Mutating a helical minibinder against a plant protein kinase

The target, a non-specific serine/threonine protein kinase from Mesangiospermae, or possibly one domain of it: MQTNKEFFPTITVLHIFRQLCAGLKHMQNFDPPYAHNDVKPGNVLITHRKGQQPLALLMDFGSARPARKEIRSRAEALQIQEWAAEHCSAPFRAPELWDCPSHANIDERTDIWSLGCTLYAIMNIFVPLKIKCSS

The starting binder, 67 residues long: MRRRRRRRLSRIIAVATVVFFASVLLYLVYRNNPEDEENPEEVLEIVAELIEFLFDYVRRYFEREEQ

Computed backbone of the complex, before any changes:
């Protein structure tokens, strides 16, 4: 008989995902909108809260910049690919940053892709966090 | 000025993102643990919030594409 300890409970994963979405939405509401550009499990801080689901926060805004960029030439496409190679973690990098078209609009959807990859990774992580009974 | 193929590719990527997230949510719901009682009302509430997040993103994406 298996227990909940083999993987994160569904409700816990949903709470983490909701909080990460809220963080990205907050950045997307800036003027101009900002993207995090390095969303990955290593940049998610998960903290315990007494009697509550864990708090999840995005961290490490060293790659954050205005989200929107119009690409008008091959030179610009190569520049953003080079930038992404240095600032975005490869397993989580959006496809438009791997192979940027010569005429394209890059926007905050790059973070949406990375968040999906992050959620998938978190779902498959053996529960490294111990949630102690408290009350 | 804008190429029709560029818009088609952008739409495909947006749809792919939504499908990816929906598949993950469906997998979470399917992966219930029979030994733990979950609050199904809370699970459904959060799933609905996440779906709204995805639709809001898609809506904003199409609004920008019109410009």
């Amino acid at each position: 008989m298996q227990t909940n300890k083999e993987f994160f409970p569904t409700i816990t994963v949903l709470h983490i995902f909701r909080q990460l979405c809220a963080g990205l939405k907050h950045m997307q509401n800036f003027d101009p909108p900002y993207a995090h550009n390095d969303v990955k499990p290593g940049n998610v801080l998960i903290t315990h809260r007494k009697g509550q689901q864990p708090l999840a926060l995005l961290m490490d805004f060293g790659s954050a910049r205005p989200a929107r960029k119009e690409i008008r030439s091959r030179a610009e496409a190569l520049q953003i690919q080079e930038w992404a190679a240095e600032h975005c973690s490869a397993p989580f990098r959006a496809p438009e940053l791997w192979d940027c078209p010569s005429h394209a609009n890059i926007d905050e959807r790059t973070d949406i892709w990375s968040l999906g990859c992050t959620l998938y990774a978190i779902m498959n992580i053996f529960v490294p966090l111990k949630i102690k009974c408290s009350s | 000025m804008r190429r029709r193929r560029r818009r088609r590719l952008s739409r495909i990527i947006a749809v792919a993102t939504v499908v990816f997230f929906a598949s993950v949510l469906l997998y979470l719901v399917y992966r219930n643990n029979p030994e733990d009682e979950e609050n199904p009302e809370e699970v459904l509430e959060i799933v609905a919030e996440l779906i709204e997040f995805l639709f809001d993103y898609v809506r904003r994406y199409f609004e920008r594409e019109e410009q």

The binder lays two helices across a hydrophobic patch that includes target Leu14, Phe17, Ile112, Leu115 and Met123, bordered by charged target residues such as Arg18, Asp107, Glu108 and Arg109. Structures and outcomes alike are computed, not measured in an assay. Each trial is compared with the reference, the best design so far.

How does p.Asn33Met + p.Glu35Gln + p.Asp36Tyr + p.Arg64Asp affect the bound state? It is predicted to be greatly destabilised, with no reliable pose. The three loop residues have no steady contacts to lose, but binder Arg64 forms salt bridges with target Asp107 and Glu108. Aspartate may be repelled there, although its effect is not isolated.

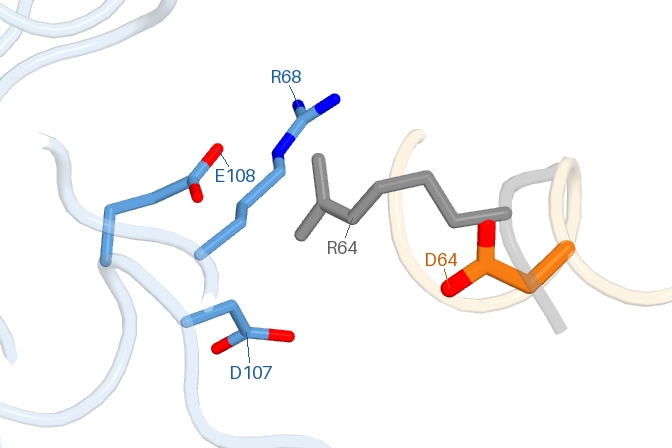
p.Arg64Asp laid onto the reference pose, with the old side chain gray, the new one orange and target Arg68, Asp107 and Glu108 blue. Only one of the repeated predictions is pictured each time, with dashes for its possible hydrogen bonds; only those that persist from model to model count as bonds in the text.

Does p.Phe20Trp + p.Leu25Tyr + p.Arg60Lys tend to improve or spoil binding? It spoils predicted binding and leaves the placement uncertain. In the reference, binder Phe20 rests on target Gly116 and Cys117, and binder Leu25 on target Phe17, where larger rings may not fit. Lysine may also fail to reproduce the bonds from binder Arg60 to target Gln28 and Glu108.

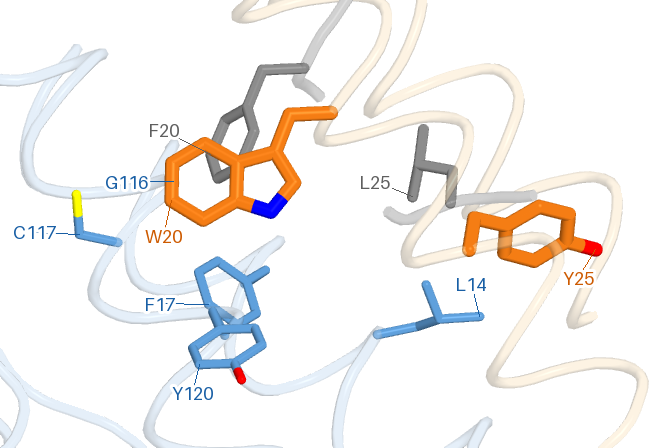
p.Phe20Trp + p.Leu25Tyr beside target Leu14, Phe17, Gly116, Cys117 and Tyr120.

Is the p.Ile46Leu + p.Leu50Lys + p.Phe53Val version a better binder than the reference? No, it is predicted to be far poorer, with no dependable pose. All three original residues pack against the target, binder Leu50 lying on target Phe17, Arg18 and Cys21. Lysine would bring a charge into that packing, and valine offers less surface than the ring it replaces.

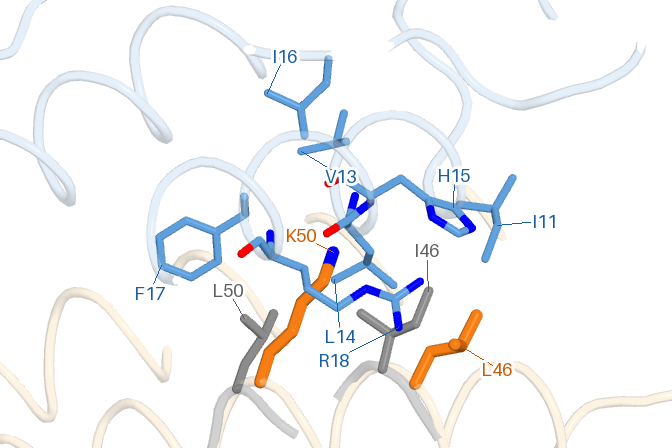
p.Ile46Leu + p.Leu50Lys laid onto the reference pose near target Leu14, His15, Phe17 and Arg18.

How does p.Ile46Leu + p.Glu49Pro change affinity? It is expected to lower it, and the pose is unresolved. Proline cannot keep the salt bridge between binder Glu49 and target Arg18, and, lacking a backbone amide hydrogen, it may disturb the second helix.

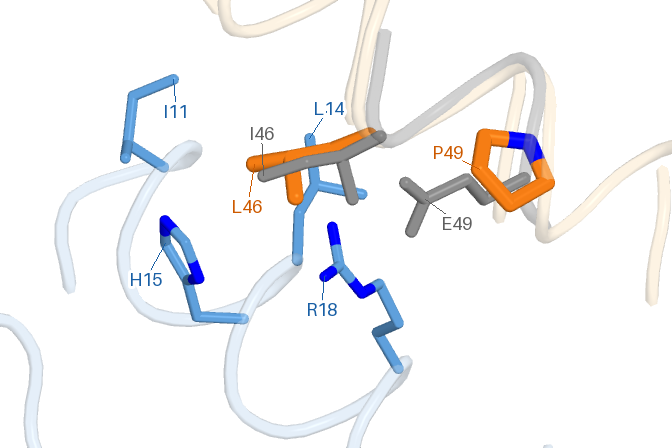
p.Ile46Leu + p.Glu49Pro beside target Ile11, Leu14, His15 and Arg18.

Is p.Leu9Ile + p.Glu35Val + p.Phe53Thr a gain, a loss or a wash? A predicted loss, without a trustworthy pose. Binder Leu9 only grazes the target and binder Glu35 has no lasting contact. Suspicion falls on binder Phe53, whose packing against target Cys21 and Ile112 a small polar threonine is unlikely to replace.

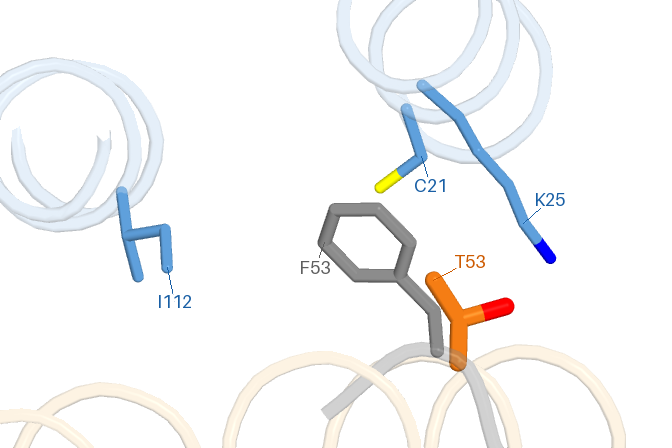
p.Phe53Thr beside target Cys21, Lys25 and Ile112.

What does p.Phe20Tyr + p.Asp36Glu + p.Ile46Val do to the bound state? The modelled complex is destabilised and its geometry unclear. Tyrosine adds a hydroxyl that may be awkward near target Gly116 and Cys117, while valine shortens a side chain that reaches target Leu14, His15 and Arg18. Either could contribute.

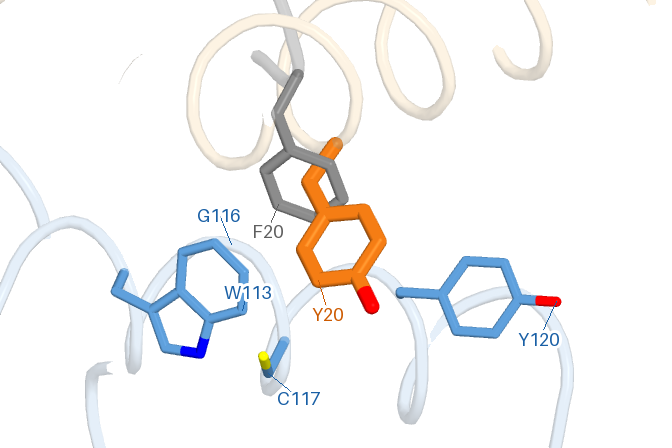
p.Phe20Tyr beside target Trp113, Gly116, Cys117 and Tyr120.

Does p.Ile13Glu + p.Phe21Lys + p.Glu38Thr + p.Tyr61Glu improve or spoil binding? It is predicted to spoil it badly, and no convincing pose emerges. Binder Phe21 sits among target Phe17, Ile112, Leu115 and Gly116, probably a costly place to bury a lysine. The ring of binder Tyr61, which leans on target Arg109, is removed too.

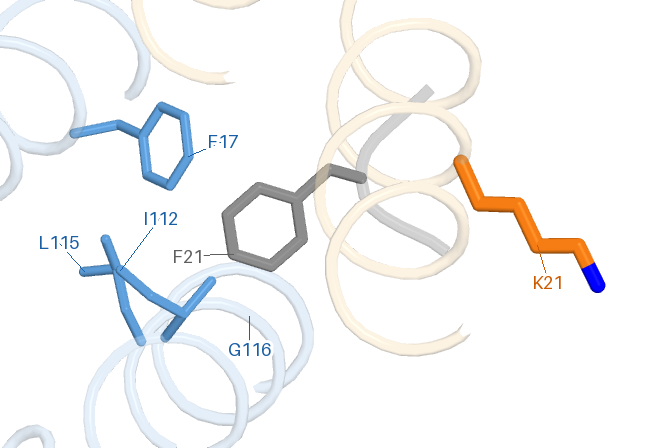
p.Phe21Lys beside target Phe17, Ile112, Leu115 and Gly116.

Does p.Leu28Asn + p.Asp36Leu make a better binder? No, it makes a poorer one in the prediction, with uncertain placement. Binder Leu28 nestles among target Thr10, Val13, Leu14 and Met123, a mostly nonpolar setting that probably offers an amide too few hydrogen-bond partners.

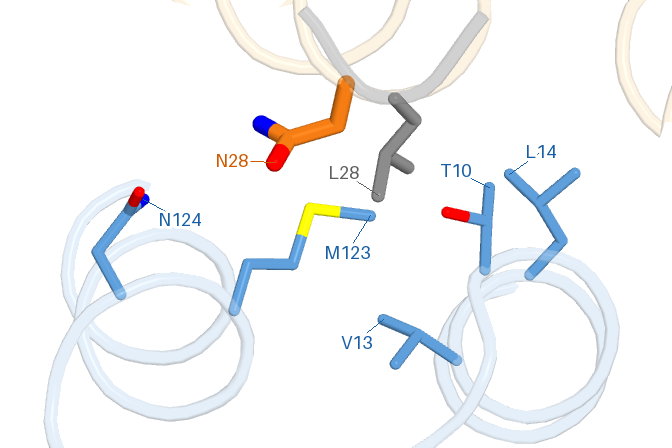
p.Leu28Asn beside target Thr10, Val13, Leu14, Met123 and Asn124.

What happens to affinity with p.Leu28Ile + p.Tyr61Phe? Predicted affinity is about unchanged, so the starting design remains the reference. Isoleucine keeps target Leu14 and Met123, and phenylalanine still lies against target Arg109, suggesting that the hydroxyl is dispensable. Elsewhere, binder Asn32 gains a hydrogen bond to target Thr10, while binder Arg64 loses its salt bridge to target Glu108.

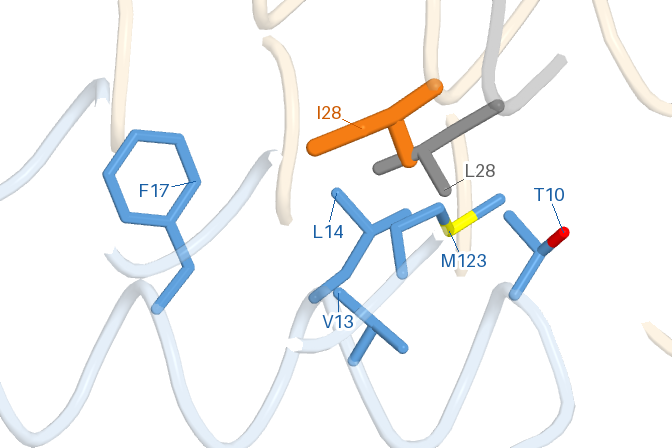
p.Leu28Ile beside target Thr10, Val13, Leu14, Phe17 and Met123.

Gain, loss or wash for p.Ile13Val + p.Glu38Ile? A computed loss, with no settled pose. Binder Ile13 only brushes target Glu96 and Arg109, and binder Glu38 has no steady partner, so the contacts do not explain this result.

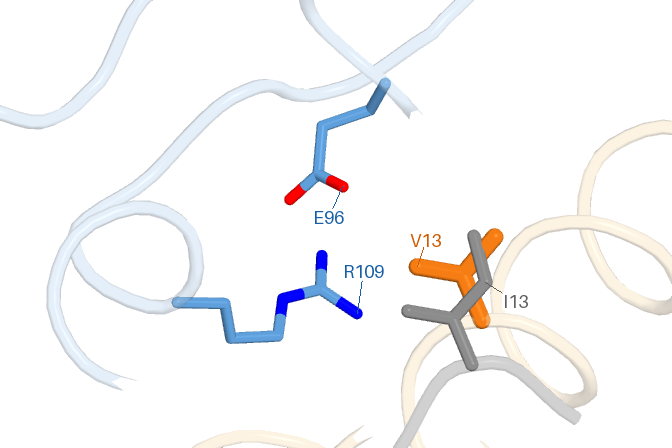
p.Ile13Val beside target Glu96 and Arg109.

How does the bound state respond to p.Ser10Met + p.Val24Leu? It is predicted to be stabilised, and this design becomes the reference. Binder Ser10 hardly reaches target Arg109, whereas methionine packs against target Glu96, Pro101 and Ala104. At binder position 24, valine contacts target Leu119 and Met123, and leucine contacts target Gly116, Tyr120 and Met123. Both longer side chains plausibly fill spare space, though their contributions cannot be separated.

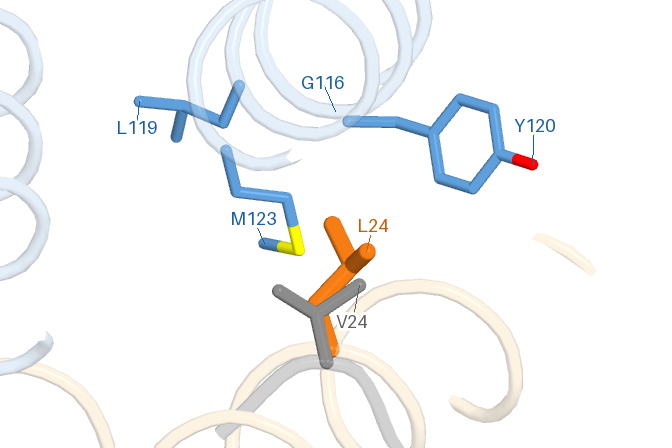
p.Val24Leu beside target Gly116, Leu119, Tyr120 and Met123.

Is binding improved or spoiled by p.Leu24Arg + p.Arg64Asn? Modelled binding is spoiled, and the pose shifts. Of the leucine's partners, arginine keeps only target Tyr120, perhaps because its charge suits this nonpolar patch poorly. Asparagine gives up the salt bridges to target Asp107 and Glu108 and finds no steady replacement.

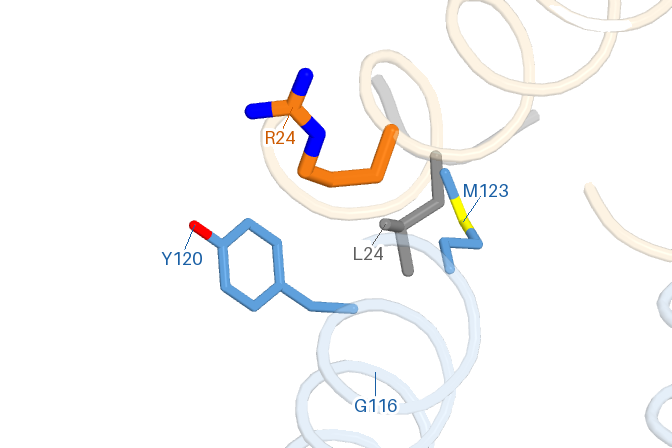
p.Leu24Arg beside target Gly116, Tyr120 and Met123.

Is the p.Phe21Ile + p.Leu54Phe + p.Tyr61Arg version a better binder? Yes, it is predicted to be better, and all three mutations carry forward. Binder Leu54 has no steady contact, but phenylalanine reaches target Phe17, Cys21, Ile112 and Leu115. Binder position 21 gives up target Ile112 and Leu115, its isoleucine resting on target Phe17 and Gly116. In effect, a ring now covers this patch from the other helix. Binder Arg61 adds a salt bridge to target Asp107 and a hydrogen bond to the backbone of target Asn105, which may offset the like charge of nearby target Arg109.

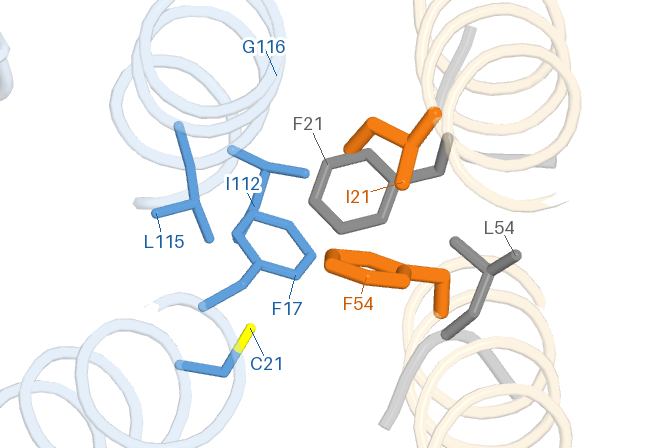
p.Phe21Ile + p.Leu54Phe beside target Phe17, Cys21, Ile112, Leu115 and Gly116.

How does p.Val47Arg + p.Tyr57His change affinity? It lowers predicted affinity. Arginine loses the valine's packing against target Leu14. Histidine still touches target Arg109 and Ile112, but lacks the tyrosine's contact with target Glu108 and its hydrogen bond to the backbone of target Arg109. Either loss could matter.

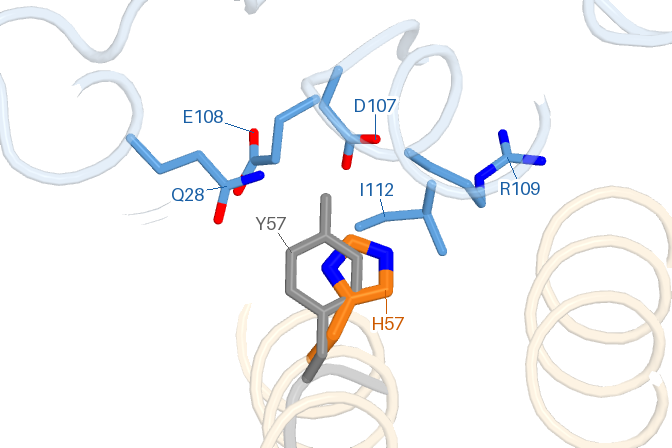
p.Tyr57His beside target Gln28, Asp107, Glu108, Arg109 and Ile112.

Is p.Arg3Glu + p.Leu9Arg + p.Phe20Ile + p.Arg60Tyr a gain, a loss or a wash? A predicted gain, giving a new reference with a shifted pose. Binder positions 3 and 60, idle in the outgoing reference, now engage. Glutamate pairs with target Arg74 and hydrogen-bonds to target Ser102, while tyrosine lies against target Glu96, Asp107 and Arg109, bonding to the first and to the backbone of the second. Binder Arg9 forms a salt bridge with target Asp99, where leucine only skims target Pro101. These polar gains may outweigh lost packing, including that of binder Phe20 on target Gly116 and Cys117.

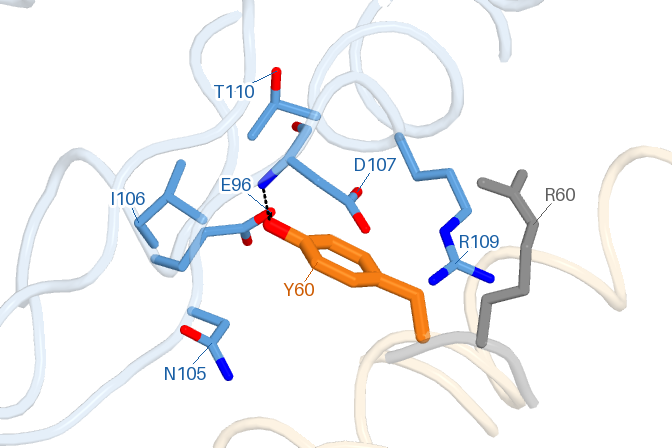
p.Arg60Tyr, with the old binder laid onto the new pose, near target Glu96, Asn105, Asp107 and Arg109.

What is the impact of p.Tyr27Lys + p.Arg64Gln + p.Gln67Asn on the bound state? The computed complex is stabilised, and these mutations are kept. In the shifted pose, binder Arg64 merely packs against target Asn105, so it has no salt bridge to lose. Glutamine keeps that packing and adds a hydrogen bond to the same residue's backbone. Binder position 67, previously free, bonds to target Asn105 through its own backbone. These bonds may compensate for the lost contact between binder Tyr27 and target Leu129.

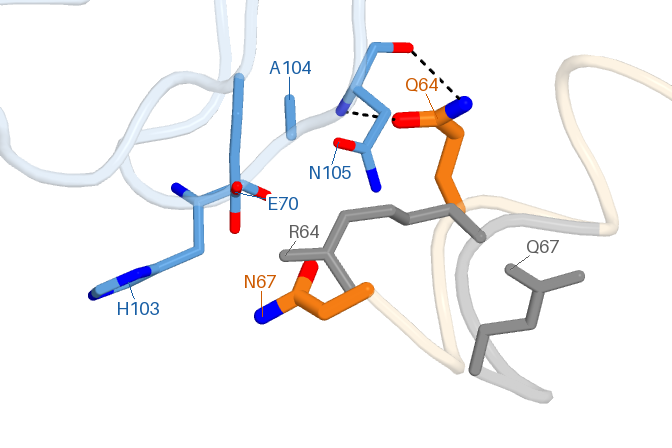
p.Arg64Gln + p.Gln67Asn beside target Glu70, His103, Ala104 and Asn105.

Does p.Asn32Gln + p.Phe53Pro tend to improve or spoil binding? It is expected to spoil it. Binder Phe53 spans target Cys21, Leu24, Lys25, Ile112 and Leu115, whereas proline keeps only target Ile112 and may strain the helix. The glutamine, replacing an unengaged asparagine, just grazes target Thr10.

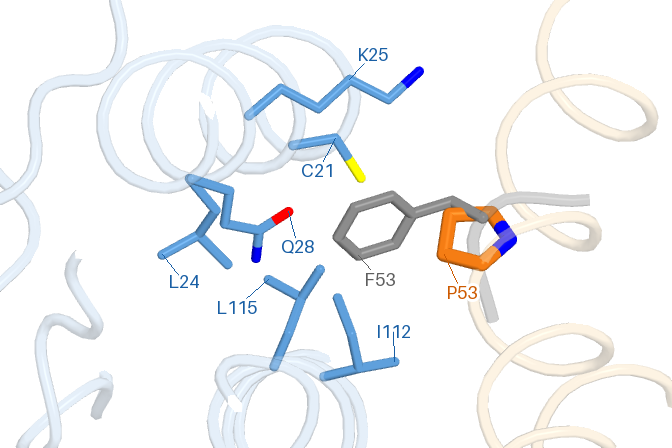
p.Phe53Pro beside target Cys21, Leu24, Lys25, Gln28, Ile112 and Leu115.

Is the p.Ala16Thr + p.Asn32Gln version a better binder than the reference? No, they are predicted to be on par, and the reference stays. Neither residue at binder position 16 holds a contact, and binder Gln32 rests on target Thr10 without evident benefit. This points to proline as the likelier cause of the previous trial's loss.

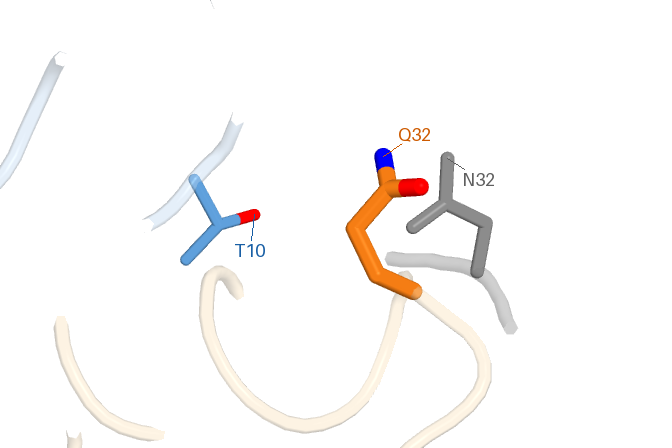
p.Asn32Gln beside target Thr10.

The best design overall carries p.Arg3Glu + p.Leu9Arg + p.Ser10Met + p.Phe20Ile + p.Phe21Ile + p.Val24Leu + p.Tyr27Lys + p.Leu54Phe + p.Arg60Tyr + p.Tyr61Arg + p.Arg64Gln + p.Gln67Asn. It is predicted to bind far better than the start, with a confidently modelled interface.

Its sequence: MRERRRRRRMRIIAVATVVIIASLLLKLVYRNNPEDEENPEEVLEIVAELIEFFFDYVRYRFEQEEN

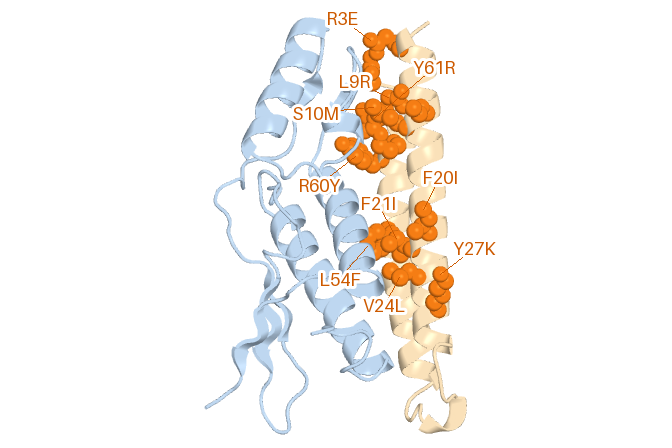
The whole final complex, with the target pale blue, the binder pale orange and side chains that differ from the start as orange spheres.

What does this target want from a binder? The predictions favor a hydrophobic core: aliphatic side chains at binder positions 21, 24, 25, 28, 46, 47 and 50 against target Leu14, Phe17, Gly116, Leu119 and Met123, and phenylalanines at binder positions 53 and 54 over target Ile112 and Leu115.

Around that core, they favor binder Met10 on target Pro101, binder Tyr57, Tyr60 and Arg61 bonding to target Glu96, and binder Glu49 paired with target Arg18. Binder Glu3 and Gln64 supply hydrogen bonds to target Ser102 and Asn105. Because the mutations come in groups, each individual preference is an inference.

The predictions disfavor charged or small polar residues in the core, proline within the second helix, and an acidic side chain facing target Asp107 and Glu108.